An arginine, its long hydrocarbon stem ending in a positive charge, projected from a largely helical site on the target, a bacterial 2-iminobutanoate/2-iminopropanoate deaminase. The binder was a nanobody of 119 residues. All structures, and all effects on binding described here, came from computation rather than experiment.

Target sequence: MKVVHSDKAPKALGPYAQAIETNGMIFCSGQTGIDPATNTLVDGLEAQTRQVLSNLGVVLQEAGSSPSRVIKTTVFLADMQDFPVMNEIYGEFFGEHKPARTTVQVAGLPLDARVEIECIALAG

Starting nanobody: EVKLVESGGGLVQPGGSLRLSCAASGFEVRYYTVGWYRQTPGKQRDLVADIKFAGVIDYGDSVKGRFTISRDNTKNTVYLQMNSLKPEDTAVYYCARISLRGGEWVHYWGQGTQVTVSS

Predicted structure:
């Protein structure tokens, strides 16, 4: 089991890792729209969604993986009405690649974030 | 308003180097795919290099190993370092932001900067 950490993603300020690699797979913690340069949540759904996916991309790269090797995502929305904006940005991030996906509305997210995404990927 | 301004083009001898800059405004380069394309008269714009939204970098086959794309998020600028230039690299170089809108990939272009490689 290998702990994945990048200084270019938000620090894990709790009892969790940014990702764990085991058995040829990478399990990425959920990311919110926290800007790693400021450690603050960015304003607005579009910016938050872009920051979430950027943070995941950084963690994947640190693990020697990439967006094209993601097999499963889970998208958590504070409000399902945000789905179309999230979905378009999500499609931009993954390009032609289509991970298996679950999308749900939740009662709340850390720091009142509007979106959080976690993923599972194949190791490099 | 999305705006991209290229600079750094010019005349250079074969084997020489140039560094192109693309200053962006109206969006943050860290959140979008931004790339360089080039065009010779009468031809389509060909991808030279891009940095994907997720940070993945792609190069066209003819420039791989000679050109390096990078970005500086604090200056909101994307660079193309061009080394070992050949006459075949002569073209107008365009910076572009590439976004998905309504299910279609859309390019937002700069005005271009001329690069000429000749003796």
């Amino acid at each position: 089991m290998k702990v994945v950490h990048s200084d270019k993603a938000p620090k894990a300020l709790g009892p969790y890792a940014q990702a764990i690699e085991t058995n040829g797979m990478i399990f990425c913690s959920g990311q919110t729209g926290i800007d790693p340069a400021t450690n603050t949540l960015v304003d607005g759904l579009e910016a938050q969604t872009r920051q979430v996916l950027s943070n995941l991309g950084v963690v994947l790269q640190e693990a020697g993986s990439s967006p094209s090797r993601v097999i499963k995502t889970t998208v958590f929305l504070a409000d399902m009405q945000d789905f179309p904006v999230m979905n378009e940005i999500y499609g931009e991030f993954f390009g032609e690649h289509k991970p298996a996906r679950t999308t749900v509305q939740v009662a709340g997210l850390p720091l009142d974030a509007r979106v959080e995404i976690e993923c599972i990927a194949l190791a490099g | 308003e999305v705006k991209l301004v290229e600079s750094g083009g010019g005349l250079v001898q074969p084997g020489g180097s140039l560094r192109l800059s693309c200053a962006a405004s109206g969006f943050e380069v860290r959140y979008y795919t931004v790339g360089w394309y080039r065009q010779t008269p009468g031809k389509q714009r060909d991808l030279v290099a891009d940095i994907k939204f997720a940070g993945v970098i792609d190069y066209g086959d003819s420039v791989k190993g000679r050109f390096t794309i990078s970005r500086d998020n604090t200056k909101n600028t994307v660079y193309l370092q061009m080394n070992s230039l050949k006459p075949e690299d002569t073209a107008v170089y365009y910076c572009a932001r590439i976004s998905l809108r309504g299910g279609e990939w859309v390019h937002y272009w700069g005005q271009g900067t001329q690069v000429t490689v000749s003796s």

Residues were numbered sequentially along each chain, not by an antibody scheme. In the starting model, that arginine, target R50, lay against binder Y31 and Y32 in CDR1 and F53 in CDR2. Binder R30 formed a salt bridge with target D35, while CDR3 ran along target E88, G91, E92 and G95.

The CDR3 substitutions I98E and W105K were together predicted to destabilize the complex greatly. Binder I98 had only grazed target E92, whereas W105 had rested against E92 and G95. With both hydrophobic side chains replaced by charged ones, the binder could not be placed reliably, and neither substitution could be blamed alone. The start remained the running best.

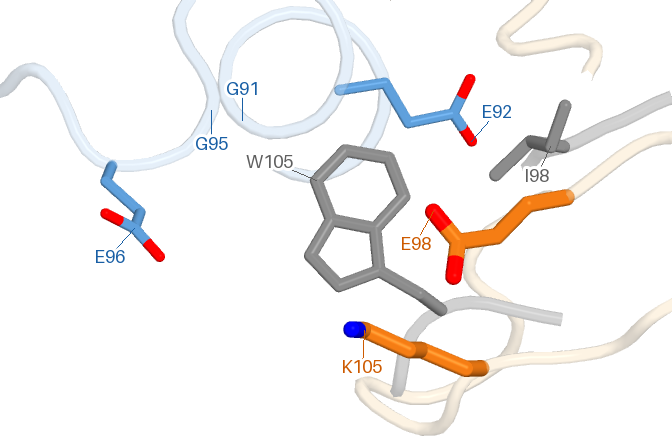
W105K and I98E, with old side chains in gray, new ones in orange, and target G91, E92, G95 and E96 in blue. Dashes in these pictures mark polar contacts in a single prediction; only those that persist from model to model count as bonds in the text.

A variant combining A54W in CDR2 with G102H in CDR3 outperformed the start in silico. The alanine had reached only target F93, while the broad tryptophan ring also covered S54 and E92. Binder H102 kept the backbone hydrogen bond to target E88. Elsewhere, binder L100 gained a backbone hydrogen bond to target E92 and binder R101 a salt bridge with E88, though binder Y31 lost its hold on target Q51. The wider packing may have helped, but the substitutions were not tested separately. Both were carried into the new running best.

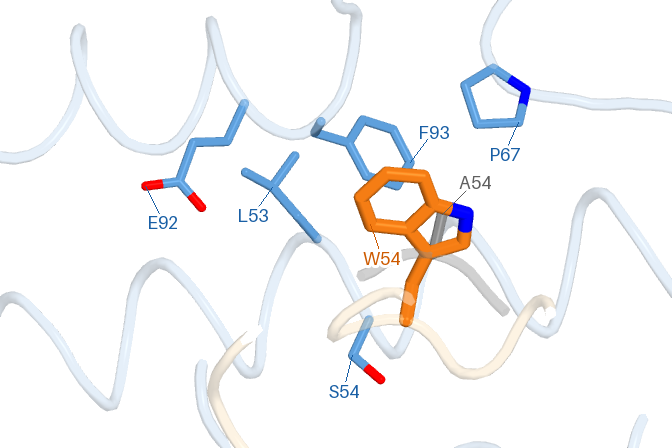
A54W beside target L53, S54, P67, E92 and F93.

F53W, in CDR2, was predicted to be deleterious. The phenylalanine had nestled among target R50, L53, I89, E92 and F93. Tryptophan kept most of this packing but met E92 through a hydrogen bond instead, and binder Y31 regained target Q51. The larger ring probably fitted this mostly nonpolar patch less well.

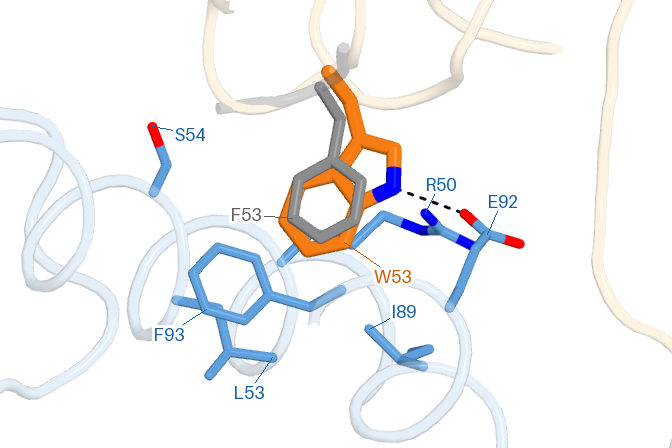
F53W with target R50, L53, S54, I89, E92 and F93.

F53Y underperformed the running best in silico by a wide margin. No dependable pose emerged, so there were no new contacts to inspect. Tyrosine adds only a hydroxyl, which may have been hard to accommodate near target L53, I89 and F93.

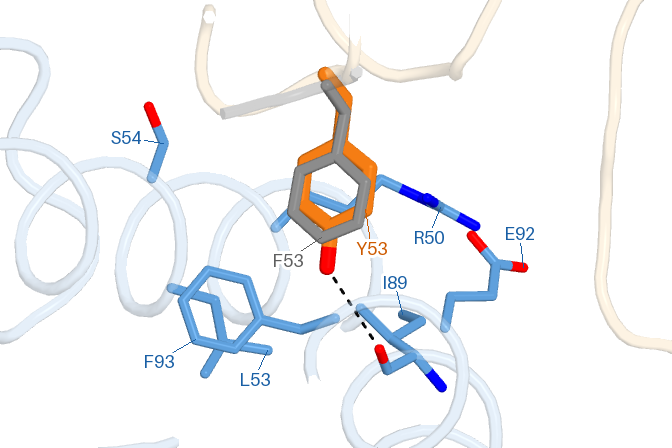
F53Y among target R50, L53, S54, I89, E92 and F93.

At the same position, F53Q was predicted to destabilize the complex. Glutamine merely brushed target R50, L53, S54 and F93. Binder W54 shifted from target S54 to G57, and binder Y31 recovered its contacts with target Q51. These adjustments apparently could not make up for the close packing of an aromatic ring.

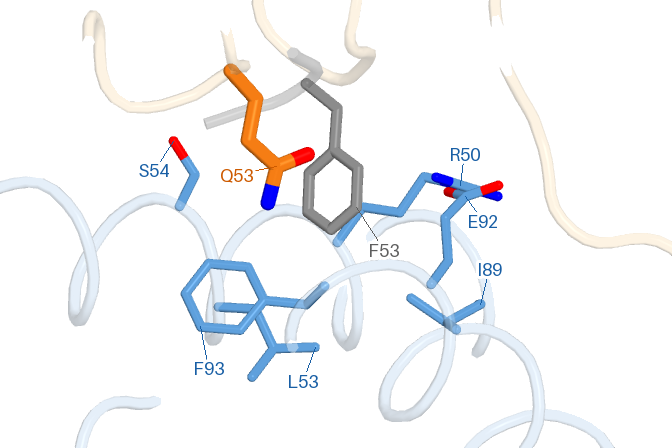
F53Q near target R50, L53, S54, I89, E92 and F93.

Pairing R30H in CDR1 with W105Y in CDR3 was predicted to be strongly deleterious. Binder R30 had supplied the salt bridge to target D35, and W105 had leaned on target E92. The variant had no trustworthy pose. Histidine is shorter than arginine and mostly uncharged, and tyrosine offers less surface than tryptophan, so either substitution could have contributed.

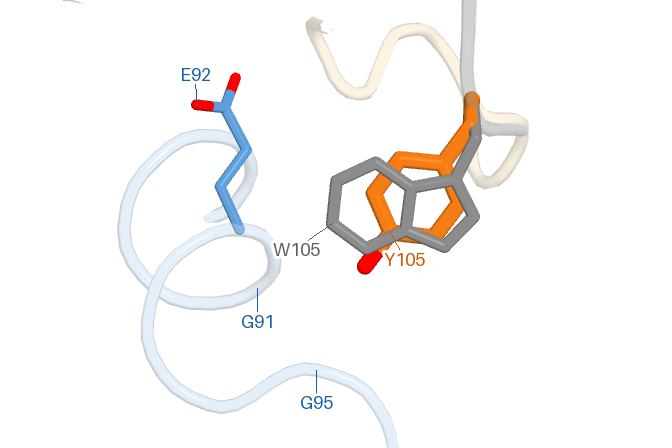
W105Y beside target G91, E92 and G95.

The CDR2 substitution F53N was predicted to destabilize the complex severely. Its binding geometry was left uncertain. A short, polar amide was presumably a poor replacement for a ring that had spanned target R50, L53, I89, E92 and F93.

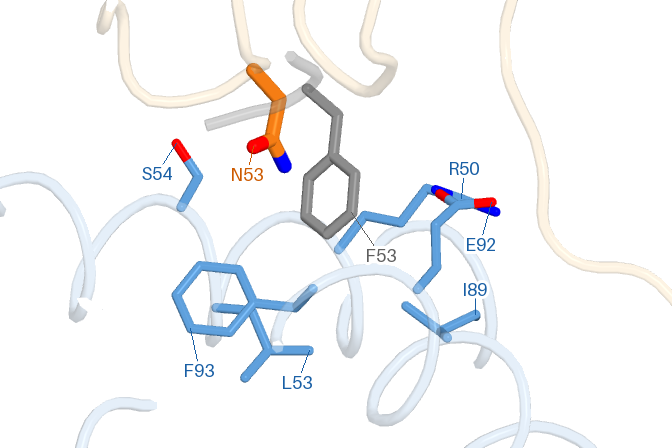
F53N with target R50, L53, S54, I89, E92 and F93.

S99L, in CDR3, was predicted to be neutral. Serine had made only marginal contact with target E92, and leucine did no more than skim R50 and E92. The added hydrocarbon seemed to find no snug fit, and the running best kept its serine.

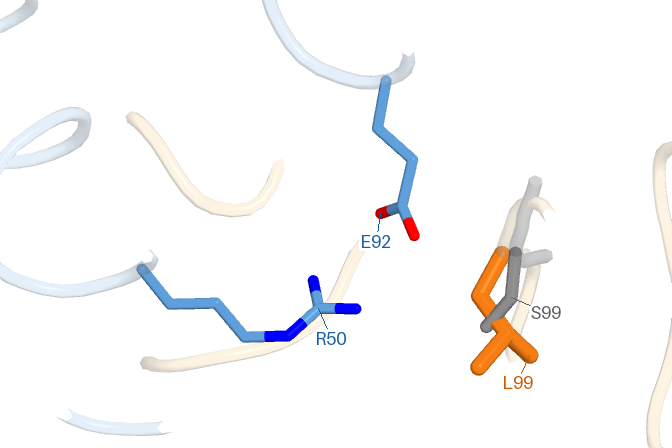
S99L next to target R50 and E92.

The W54Y variant underperformed in silico. At this CDR2 position, tryptophan had covered target S54, E92 and F93, while tyrosine retained S54 and F93 but exchanged E92 for P67. The comparison suggested that the larger indole suited this surface better than a single ring.

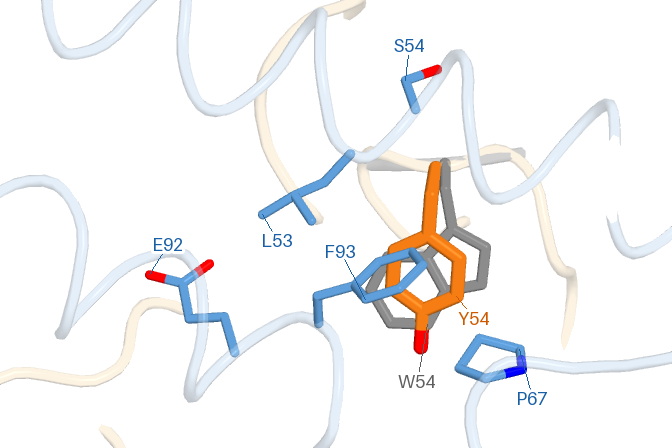
W54Y with target L53, S54, P67, E92 and F93.

In CDR3, R101K left the predicted stability about unchanged. Arginine had formed a salt bridge with target E88, which lysine scarcely reached. That pairing therefore seemed to contribute little, as often happens when water competes for charged groups. The substitution was not kept.

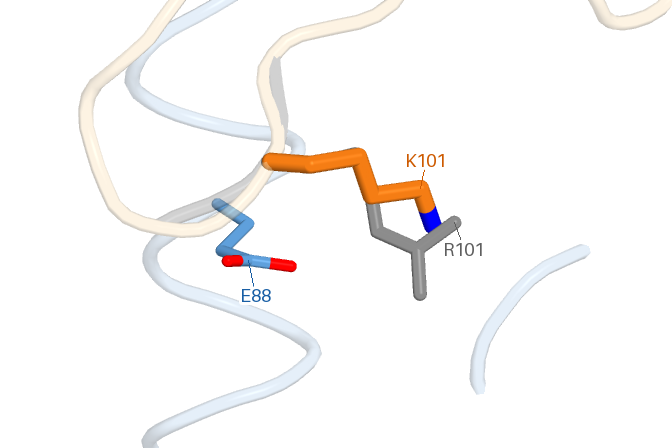
R101K beside target E88.

Y32M, in CDR1, was predicted to be deleterious. Tyrosine had both lain against target R50 and hydrogen-bonded to E46. Methionine preserved the contact with R50 but had no hydroxyl to offer E46, which plausibly accounted for the decline.

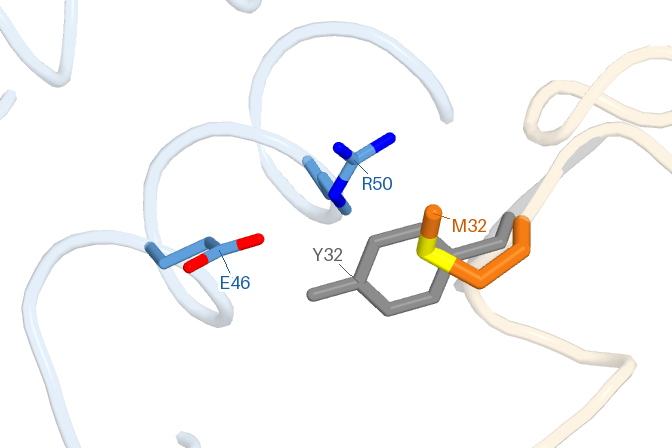
Y32M with target E46 and R50.

S99V was predicted to stabilize the complex, and this variant became the running best. Where serine had hardly met target E92, valine packed against it. A glutamate has a nonpolar stem beneath its charge, and a compact, branched side chain may have settled there more readily than the longer leucine had.

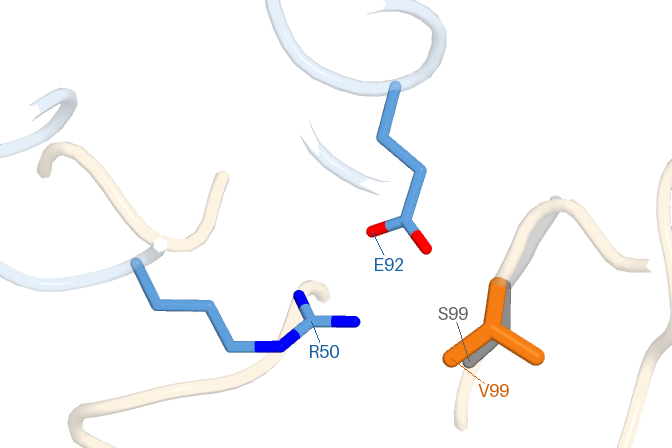
S99V next to target R50 and E92.

On that background, F53V underperformed badly in silico. Phenylalanine had engaged target R50, L53, I89 and F93, with a backbone hydrogen bond to S54, but valine reached only S54. Binder W54 moved from target S54 to G57, and binder R101 lost salt bridges to target E46 and E88. Hydrophobicity alone appeared insufficient without the reach of the ring.

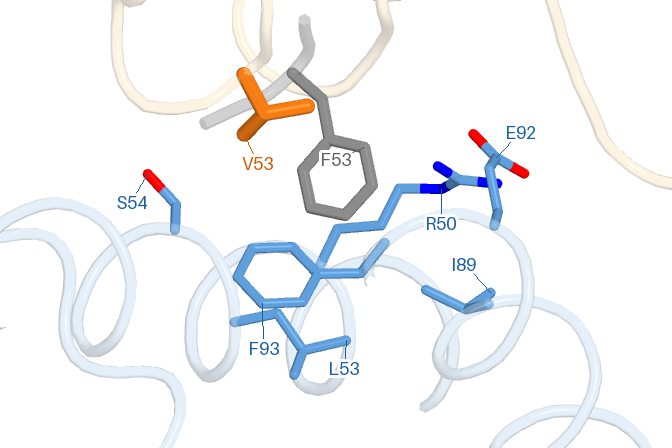
F53V among target R50, L53, S54, I89, E92 and F93.

A large destabilization was predicted for L100Y in CDR3. Tyrosine kept leucine's backbone hydrogen bond and packing with target E92 but lost G91, while binder F53 picked up contact with E92. Glycine leaves a shallow hollow on a helix, which leucine may have filled better than a flat ring, although the modest contact changes did not fully explain so large an effect.

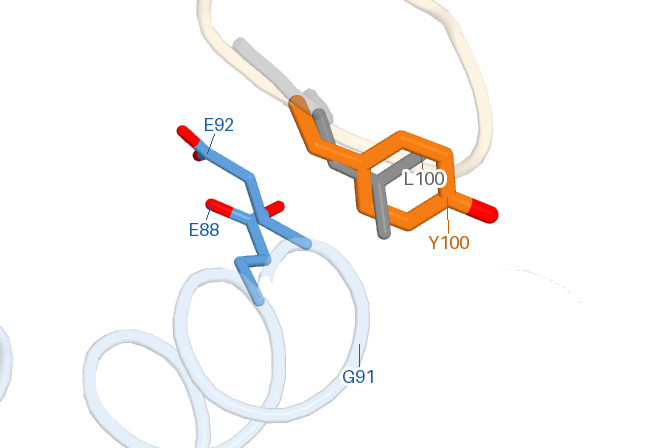
L100Y beside target E88, G91 and E92.

R30E, in CDR1, was predicted to be highly deleterious. The salt bridge with D35, on a target loop, gave way to two negative charges close together. Attraction turning into repulsion was the likely cause.

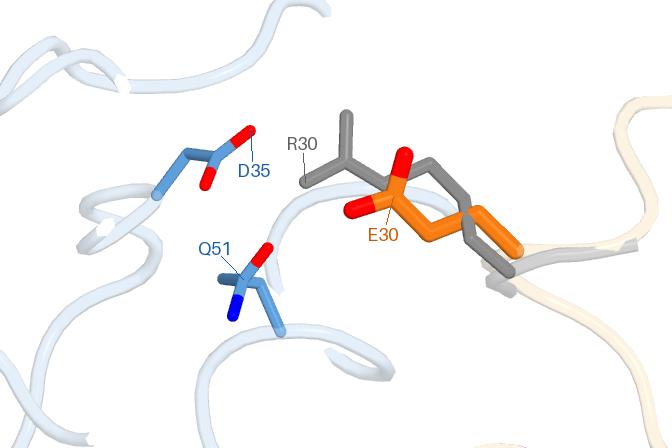
R30E with target D35 and Q51.

The F53E variant greatly underperformed the running best in silico. It could not be positioned with confidence. Had it bound as before, a carboxylate would have faced target L53, I89 and F93, probably giving up its surrounding water for little in return.

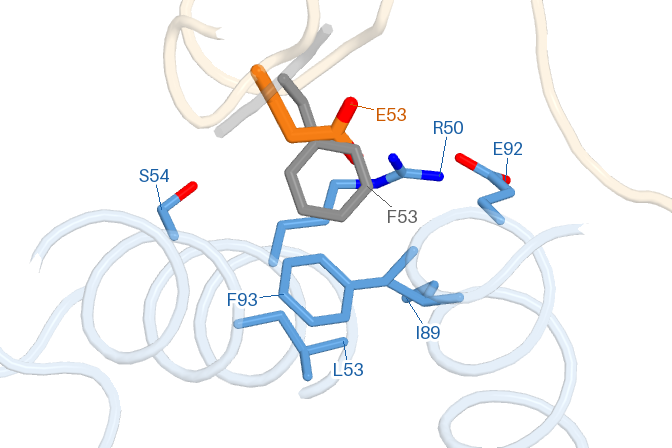
F53E laid onto the earlier design's pose, with target R50, L53, S54, I89, E92 and F93.

Y31L, in CDR1, was predicted to be beneficial and was carried forward. In the running best, tyrosine had offered only a backbone hydrogen bond to target R50. Leucine retained that bond and also tucked against A47, R50 and Q51, while binder R30 gained a hydrogen bond to target Q51. The smaller aliphatic side chain seemed to match this helix face more closely.

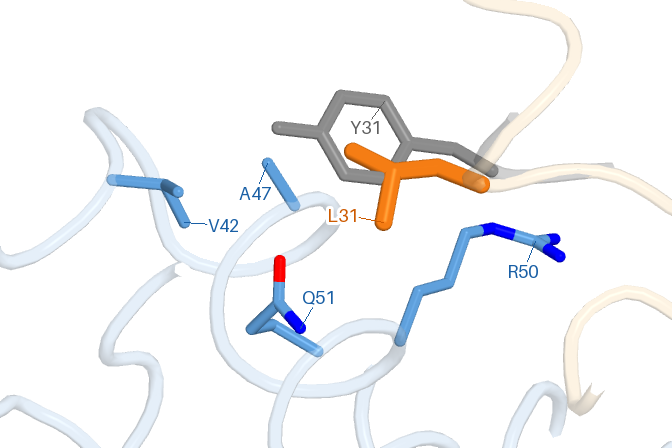
Y31L beside target V42, A47, R50 and Q51.

The best design overall carried Y31L, A54W, S99V and G102H. It far outperformed the start in silico, and its interface was modelled with confidence.

Final nanobody: EVKLVESGGGLVQPGGSLRLSCAASGFEVRLYTVGWYRQTPGKQRDLVADIKFWGVIDYGDSVKGRFTISRDNTKNTVYLQMNSLKPEDTAVYYCARIVLRHGEWVHYWGQGTQVTVSS

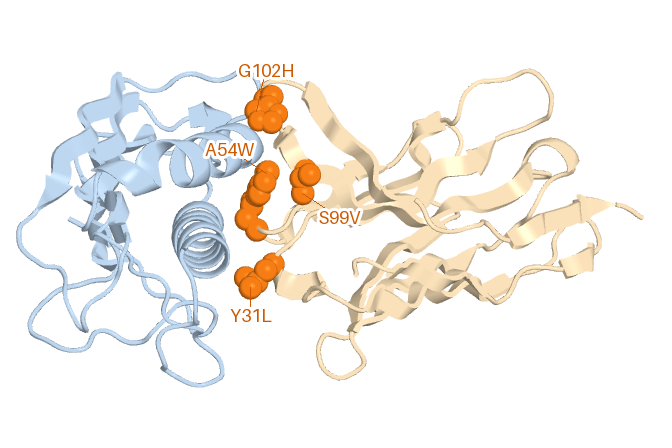
The whole final complex, with the target in pale blue, the binder in pale orange and side chains that differ from the start as orange spheres.

Taken together, the predictions favored an aromatic core in CDR2. Phenylalanine at binder position 53 sat against target R50, L53, I89 and F93 and outperformed every replacement tried, whether larger, smaller, polar or charged. Beside it, tryptophan at position 54 was preferred to tyrosine and, in the final model, spread over target S54, G57, P67, E92 and F93.

In CDR1, the models favored arginine at position 30 facing target D35, leucine at 31 against target A47, R50 and Q51, and tyrosine at 32 linking target E46 and R50. In CDR3, they favored valine at 99 and leucine at 100 along target G91 and E92. Binder H102 and W105 also made contact, though their individual contributions were never isolated, and position 101 tolerated lysine. The predictions argued against replacing binder F53, placing an acid beside target D35, removing the hydrogen bond to target E46, or putting a bulky tyrosine at binder position 100.